A nanobody against a bacterial TIGR00296 family protein

The starting design is a nanobody that meets its target, a bacterial TIGR00296 family protein, with all three CDR loops and a little framework. Structures and binding outcomes here are all computed, and none has been checked by experiment. Numbering runs sequentially along each chain, without an antibody scheme.

Target: MEKEKAKILINLARESIEKGLKGKMYEPENIDTSKEIKEEFNYKRGVFTSLYVYPEKKLRGCIGVPYPVYPLWKAVIISSYESAFCDPRFNPLKKEEFSKIVIELTILTEPEKLTGEPEDYINQIEIGKHGLIVQRGIFKGLLLPQVAIEWNFNEEEFLSETCLKAGLPDNAWKDKDTSVYRFSGILIKEKEPFGEIEVKDLSSL

Starting design: DVQLVESGGGLVQPGGSLRLSCAASESFFEYWARAWYRQGPGEQRELVAVIEPDGTPNYADSVKGRFTISRDNAKNMVYLLMSNLRPEDTAVYYCNRLNWEPWGQGTQVTVSS

Here is the predicted structure of the unmutated complex.
């Protein structure tokens, strides 16, 4: 993703949060999003918005729209609002904090179902590049690529922990009734509040 | 801020029916999968039914064919129609966004003769 396009998405995130700080009920259809932005970012993606206190890099909020059910421009707007005001681990963002945070967007790629026998899944997973989705019936869970790095998981541990996230036994991925998907991501972050944008494409690692 | 209010529970005989309601106070109600959970005496809270934003439902095996989840996005409401109730359905029922941590008070369902 080009830095110009990444900046547009960060600006959407900033606008979503700013409107929420003004006490307005926020709906994606009510934002004056230009036709060009909607057309450019109409493809469906999961998105996580992470807010960090600058310069300490302390987490301030992180809520995602994890599954690719909405256009990217909508998902960014919803995820950013929710991260600022609806993350139950934190009080709603205050106006005085708005200039003291940095935004990181994690844009998830389209999930790809792993194929073959469960024994073949380990060879289809790259730690640090891929996230996982596990689904069996009503049970569904997702872990982001960075989780495996933070906790130092190997491929089998990553599969097992994703099963646990879904509310399944840790070996559920070995059952043919369990669907396992991989995805990757694009990281877009502000280096400082309202500052230069960094883009990292995990899918090209 | 999200507030969840469950209602419609009560005492019912085996084979009976109840309709649970959930009012959600939130800005983006229609964009989230909604779920009913239940917690029986001395049990862990378990997922019972899920309804996707587009209205597609899914159910735990223990309630398939007996329970129906639905939603009204215009009113920010989620419903659970429970039919052919059994004593093992006795629990406090909670609605929520799927995999969301804040919980409402729940509504008690008691299936007893």
């Amino acid at each position: 993703m080009e830095k110009e396009k990444a900046k547009i998405l960060i600006n959407l995130a900033r606008e979503s949060i700013e409107k929420g700080l003004k006490g307005k009920m926020y709906e994606p259809e009510n934002i004056d999003t230009s036709k060009e932005i909607k057309e450019e970012f109409n493809y469906k993606r999961g998105v996580f918005t992470s807010l960090y206190v600058y310069p300490e890099k302390k987490l301030r909020g992180c809520i995602g729209v994890p599954y690719p059910v909405y256009p990217l421009w909508k998902a960014v707007i919803i995820s950013s609002y929710e991260s600022a005001f609806c993350d139950p681990r934190f009080n709603p963002l205050k106006k005085e904090e708005f200039s003291k945070i940095v935004i990181e967007l994690t844009i998830l790629t389209e999930p790809e179902k792993l194929t073959g026998e469960p024994e073949d899944y380990i060879n289809q997973i790259e730690i640090g590049k891929h996230g996982l989705i596990v689904q069996r019936g009503i049970f569904k869970g997702l872990l982001l690529p960075q989780v495996a790095i933070e906790w130092n998981f190997n491929e089998e541990e990553f599969l097992s922990e994703t099963c646990l996230k879904a509310g399944l036994p840790d070996n559920a991925w070995k059952d043919k009734d369990t669907s396992v998907y991989r995805f990757s991501g694009i990281l877009i972050k502000e280096k400082e509040p309202f500052g230069e944008i960094e883009v990292k494409d995990l899918s090209s690692l | 801020d999200v507030q969840l209010v469950e209602s419609g529970g009560g005492l019912v005989q085996p084979g009976g029916s109840l309709r649970l309601s959930c009012a959600a106070s939130e800005s983006f109600f229609e964009y989230w999968a909604r779920a009913w959970y239940r917690q029986g005496p001395g049990e862990q809270r378990e997922l019972v039914a899920v309804i996707e934003p587009d209205g597609t439902p899914n159910y735990a095996d223990s309630v398939k064919g007996r329970f129906t989840i639905s939603r009204d996005n215009a009113k920010n409401m989620v419903y659970l129609l429970m039919s052919n109730l059994r004593p093992e359905d006795t629990a406090v029922y909670y609605c929520n966004r799927l995999n969301w941590e804040p919980w409402g008070q729940g509504t008690q369902v008691t299936v007893s003769s």

In CDR1, the binder's F28, Y31 and W32 gather around the target's I78, with P28, Y70, Y81 and E82 alongside. CDR2 and framework residue L47 cover the target's I138. In CDR3, R97 forms a salt bridge with the target's E82, while W100 and P102 rest on its P88. This is the first working design, against which substitutions are compared until a variant replaces it.

The first round makes P53Y and N99I, and the variant ranks worse. The binder's P53 lies against the target's Y70, and N99 only grazes its K140. The variant cannot be placed with confidence, so its contacts are unknown. Losing proline may loosen CDR2, or isoleucine may suit a lysine neighbour poorly. Neither is kept.

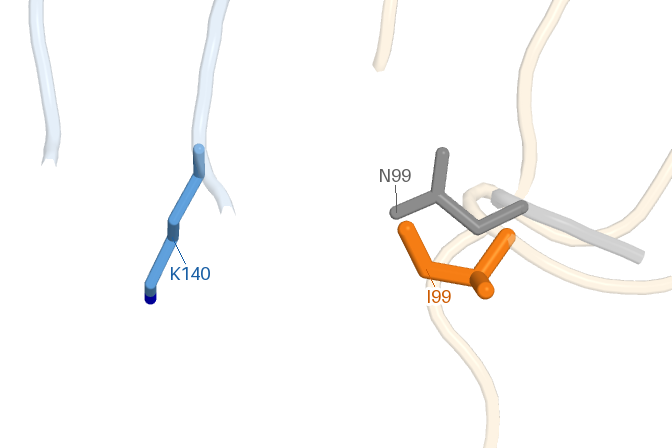
N99I near the target's K140, with the variant laid onto the earlier pose, the old side chain gray, the new one orange and the target blue. Here and below, any dashes link polar atoms that lie close in one sampled model; the discussion ignores those that don't recur across predictions.

Round two combines Y31F, N58Y and Y59F, giving a poorer predicted binder. The binder's Y31 contacts the target's P28, Y70 and I78 and hydrogen-bonds to E29, a bond that phenylalanine, lacking the hydroxyl, could not make. N58 bonds to the backbone of the target's G137, where tyrosine adds considerable bulk, and Y59 just brushes I138. No reliable pose emerges to separate these effects, and the working design stays.

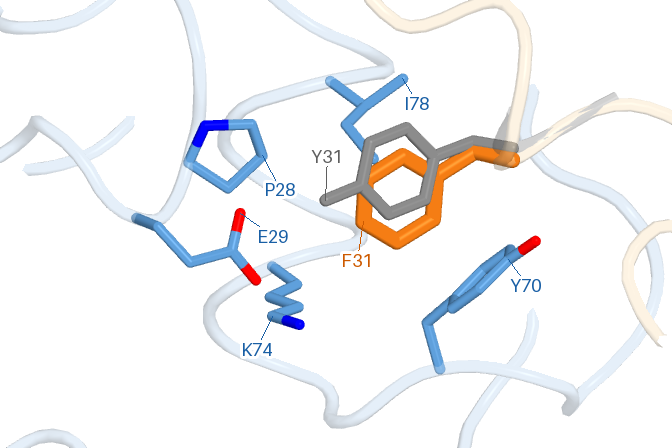
Y31F laid onto the earlier pose, with the target's P28, E29, Y70, K74 and I78.

With Y31F and V50G in round three, predicted binding is reduced. Besides removing the same hydroxyl, this pair deletes the valine side chain that lies on the target's I138. The placement is uncertain, but weakening both patches at once is a plausible cause. Both substitutions are dropped.

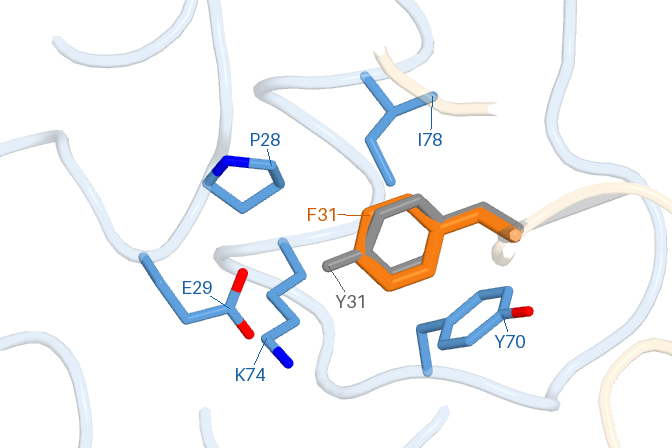
Y31F superimposed on the earlier pose, among the target's P28, E29, Y70, K74 and I78.

Round four introduces Y31L, W32L and W100V, and predicted affinity decreases. Y31 spans the target's P28, Y70 and I78, W32 covers its G64, V65, I78 and E82, and W100 sits on its I63 and P88. The replacements remain hydrophobic but offer much less surface than the rings, which may be why no convincing pose is found. The aromatics stay.

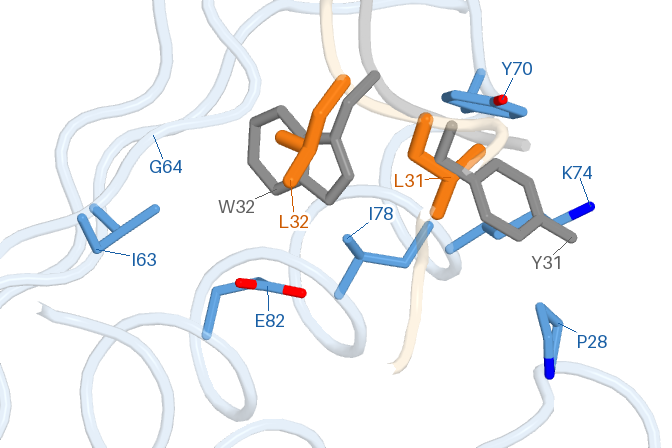
Y31L and W32L with the target's P28, I63, G64, Y70, K74, I78 and E82.

In round five, F28L, N58G and Y59D yield a better predicted binder. L28 keeps the contacts with the target's P28, I78, Y81 and E82 while giving up Y26 and E27. G58 loses the hydrogen bond to the target's G137 and, like D59, only skims I138. Elsewhere, the binder's E52 gains a salt bridge with the target's K140. The edited positions lose contacts overall, so the benefit may come from CDR2 settling differently, though no single substitution can be credited. All three enter the working design.

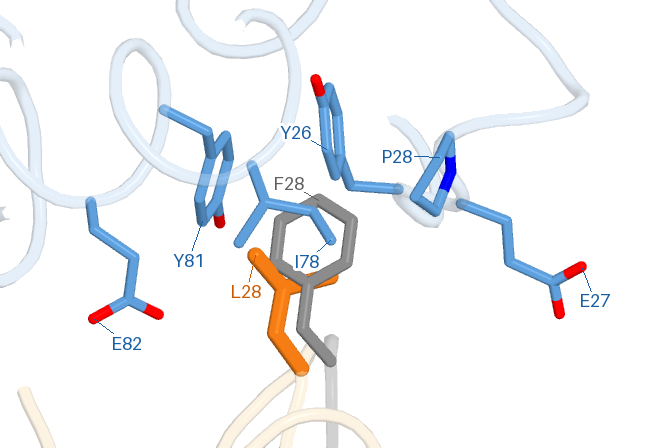
F28L beside the target's Y26, E27, P28, I78, Y81 and E82.

Round six pairs Y31F with W32Y and ranks far worse. In the working design Y31 no longer shows its bond to the target's E29, so losing that bond is an unlikely explanation here. Tyrosine at 32 may cover the target's G64, V65 and I78 less well than tryptophan, but the variant has no trustworthy pose to confirm this. It is set aside.

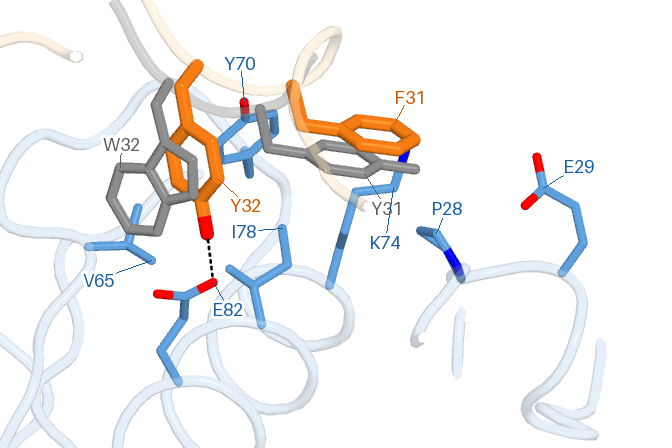
Y31F and W32Y with the target's P28, E29, V65, Y70, K74, I78 and E82.

G58M comes alone in round seven, and predicted affinity decreases sharply. The glycine has only marginal contact with the target's I138, and with methionine the binder's position becomes uncertain. A long side chain may crowd the target's loop, or CDR2 may benefit from glycine's backbone freedom. G58 is retained.

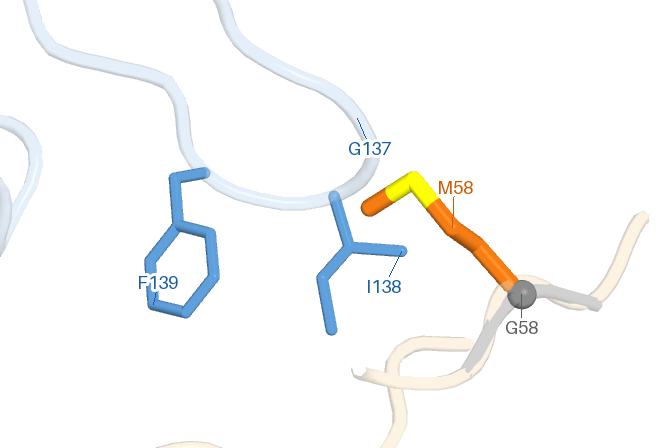
G58M laid onto the earlier pose, next to the target's G137, I138 and F139.

Round eight tests W100F, which makes a far poorer predicted binder. Tryptophan lies against the target's I63 and P88, whereas the phenylalanine variant has no dependable placement. As this is the only change, aromatic character alone seems insufficient, and the larger indole ring probably matters. W100 remains.

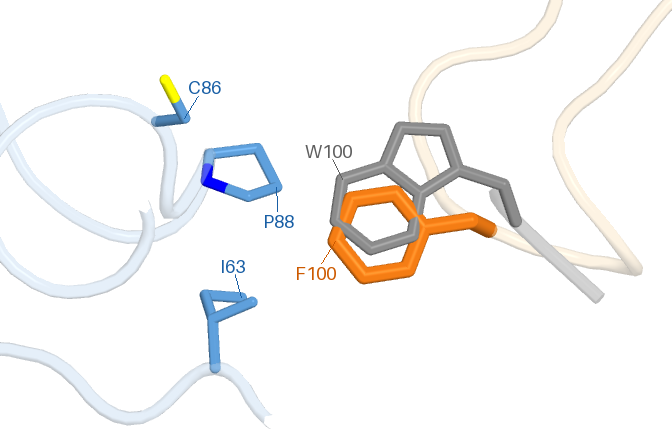
W100F near the target's I63, C86 and P88.

In round nine the substitution is E30R, and predicted binding is improved. The binder's glutamate makes only faint contact with the target's Y70, while arginine forms salt bridges with its E27 and E29. Reversing the charge beside this acidic pair plausibly turns repulsion into attraction. R30 joins the working design.

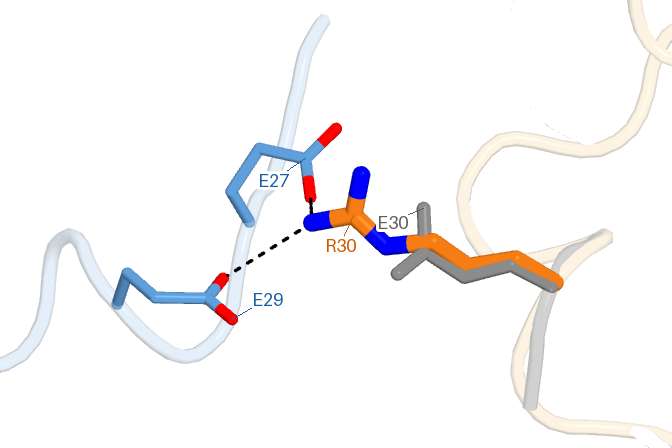
E30R with the target's E27 and E29.

V50I and R97Q follow in round ten, ranking far worse. Isoleucine enlarges the side chain resting on the target's I138, and neutral glutamine cannot preserve the salt bridge to its E82. The lost charge is a natural suspect, but without a credible pose, crowding at position 50 cannot be excluded. Neither carries forward.

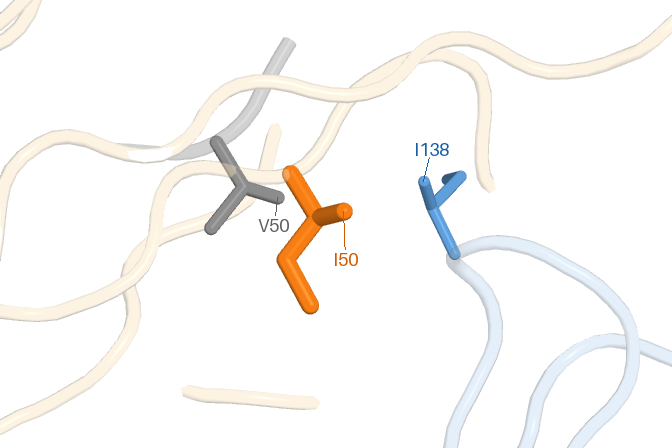
V50I beside the target's I138.

Round eleven makes G58R and D59N, and predicted binding is greatly reduced. Both original residues only graze the target's I138, and the variant's placement is unresolved. The result echoes G58M and suggests little tolerance for a long side chain at 58, although removing the charge at 59 may contribute. The working design is unchanged.

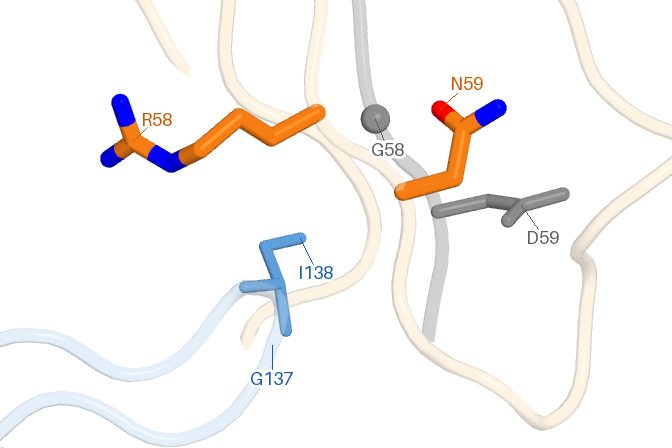
G58R and D59N near the target's G137 and I138.

With Y31F and R97W in round twelve, predicted affinity decreases steeply. Y31 loses its hydroxyl amid the target's P28, Y70 and I78, and a bulky neutral ring replaces the arginine paired with its E82. No pose is well supported. As in round ten, the missing positive charge could be responsible, but it is not isolated. Both are discarded.

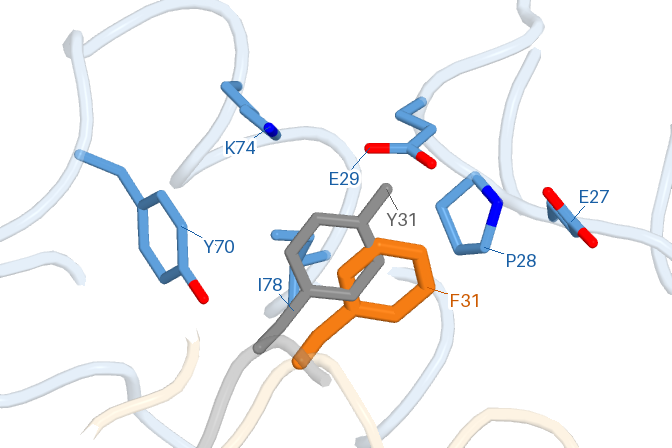
Y31F with the target's E27, P28, E29, Y70, K74 and I78.

Round thirteen brings S27G, G58S and P102I, and the result ranks worse. S27 lightly touches the target's K24, E27 and Y81, and P102 its P88, while neither replacement holds a consistent contact. S58 skims the target's I138 just as glycine does. These small losses at the rim may add up, though they explain the result only weakly. None is adopted.

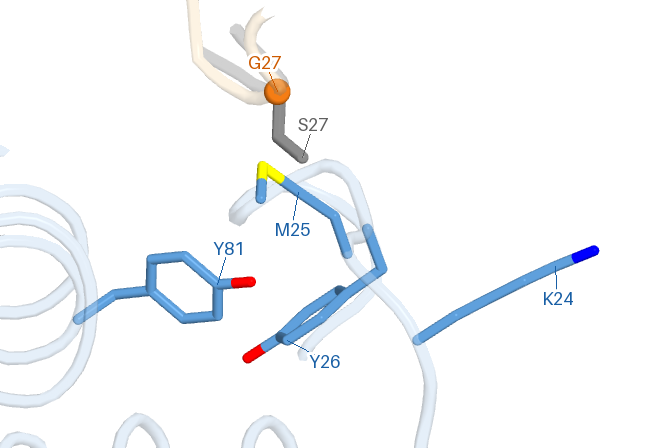
S27G near the target's K24, M25, Y26 and Y81.

In round fourteen, L98Q and P102L produce a better predicted binder. L98 has no lasting contact, but glutamine's amide hydrogen-bonds to the backbone of the target's I138. L102 settles against the target's P88, which proline only brushes in the working design. The binder's S27 also gains a hydrogen bond to the target's Y81, and W32 reaches its I63, suggesting a closer fit overall. Both substitutions are kept, and they share the credit.

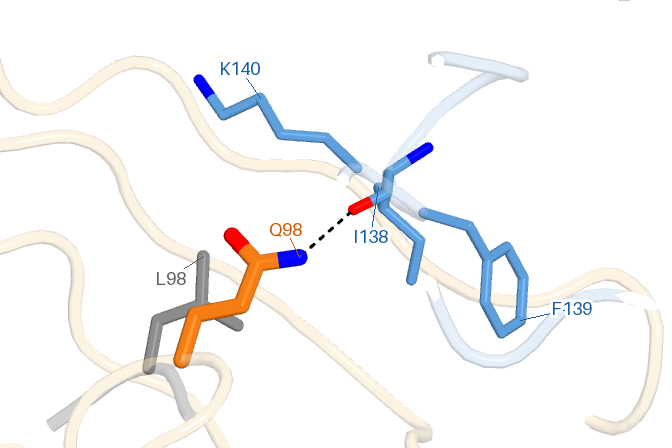
L98Q beside the target's I138, F139 and K140.

Round fifteen tries P53F, D59S and R97K, and predicted binding is reduced. F53 lies against the target's V69 and Y70, where proline only grazes Y70. S59 remains marginal at the target's I138, K97 preserves the salt bridge to its E82, and the binder's L28 picks up the target's Y26. The contacts do not explain the decline, and the variant is dropped.

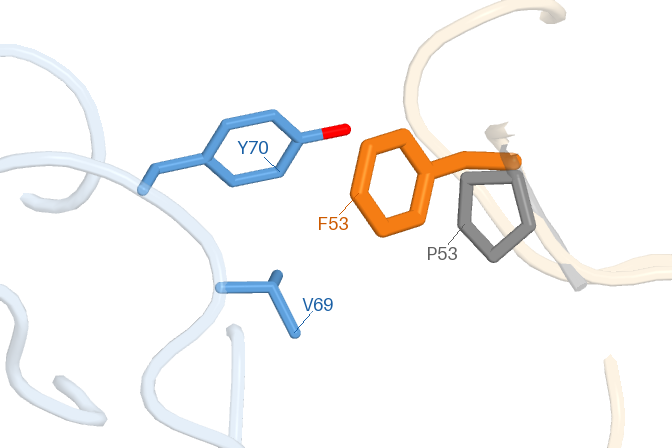
P53F with the target's V69 and Y70.

The best design is the one from round fourteen, carrying F28L, E30R, N58G, Y59D, L98Q and P102L. It ranks far better than the start, and its interface is predicted with confidence.

Final design: DVQLVESGGGLVQPGGSLRLSCAASESLFRYWARAWYRQGPGEQRELVAVIEPDGTPGDADSVKGRFTISRDNAKNMVYLLMSNLRPEDTAVYYCNRQNWELWGQGTQVTVSS

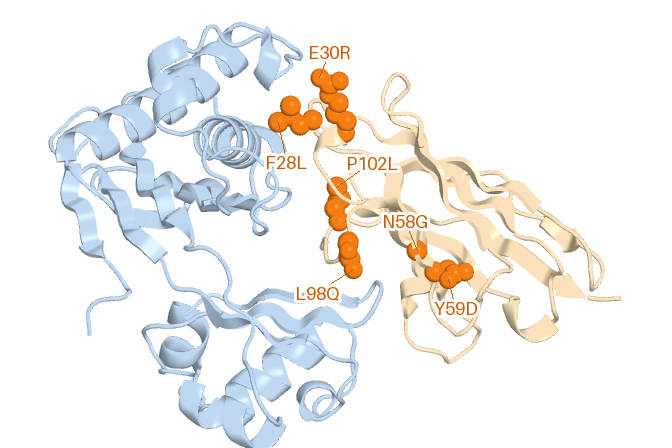
The final complex, with the target pale blue, the binder pale orange and side chains that differ from the start as orange spheres.

For this target, the predictions favor hydrophobic packing bordered by complementary charges. The binder's L28, Y31 and W32 surround the target's I78, while W100 covers its I63 and P88, with L102 alongside. Around them, the binder's R30 pairs with the target's E27 and E29, R97 with E82, and E52 with K140. At the target's I138 loop, the favored arrangement has nonpolar L47 and V50, polar Q98 and N99 bonding to the target's backbone, and glycine at 58.

The predictions disfavor shrinking the binder's W100 to phenylalanine, lengthening position 58, or leaving glutamate at 30, each supported by a single substitution. They also lean against replacing Y31, W32, V50, P53 or R97, although those positions change only in combinations, so their individual importance is less certain.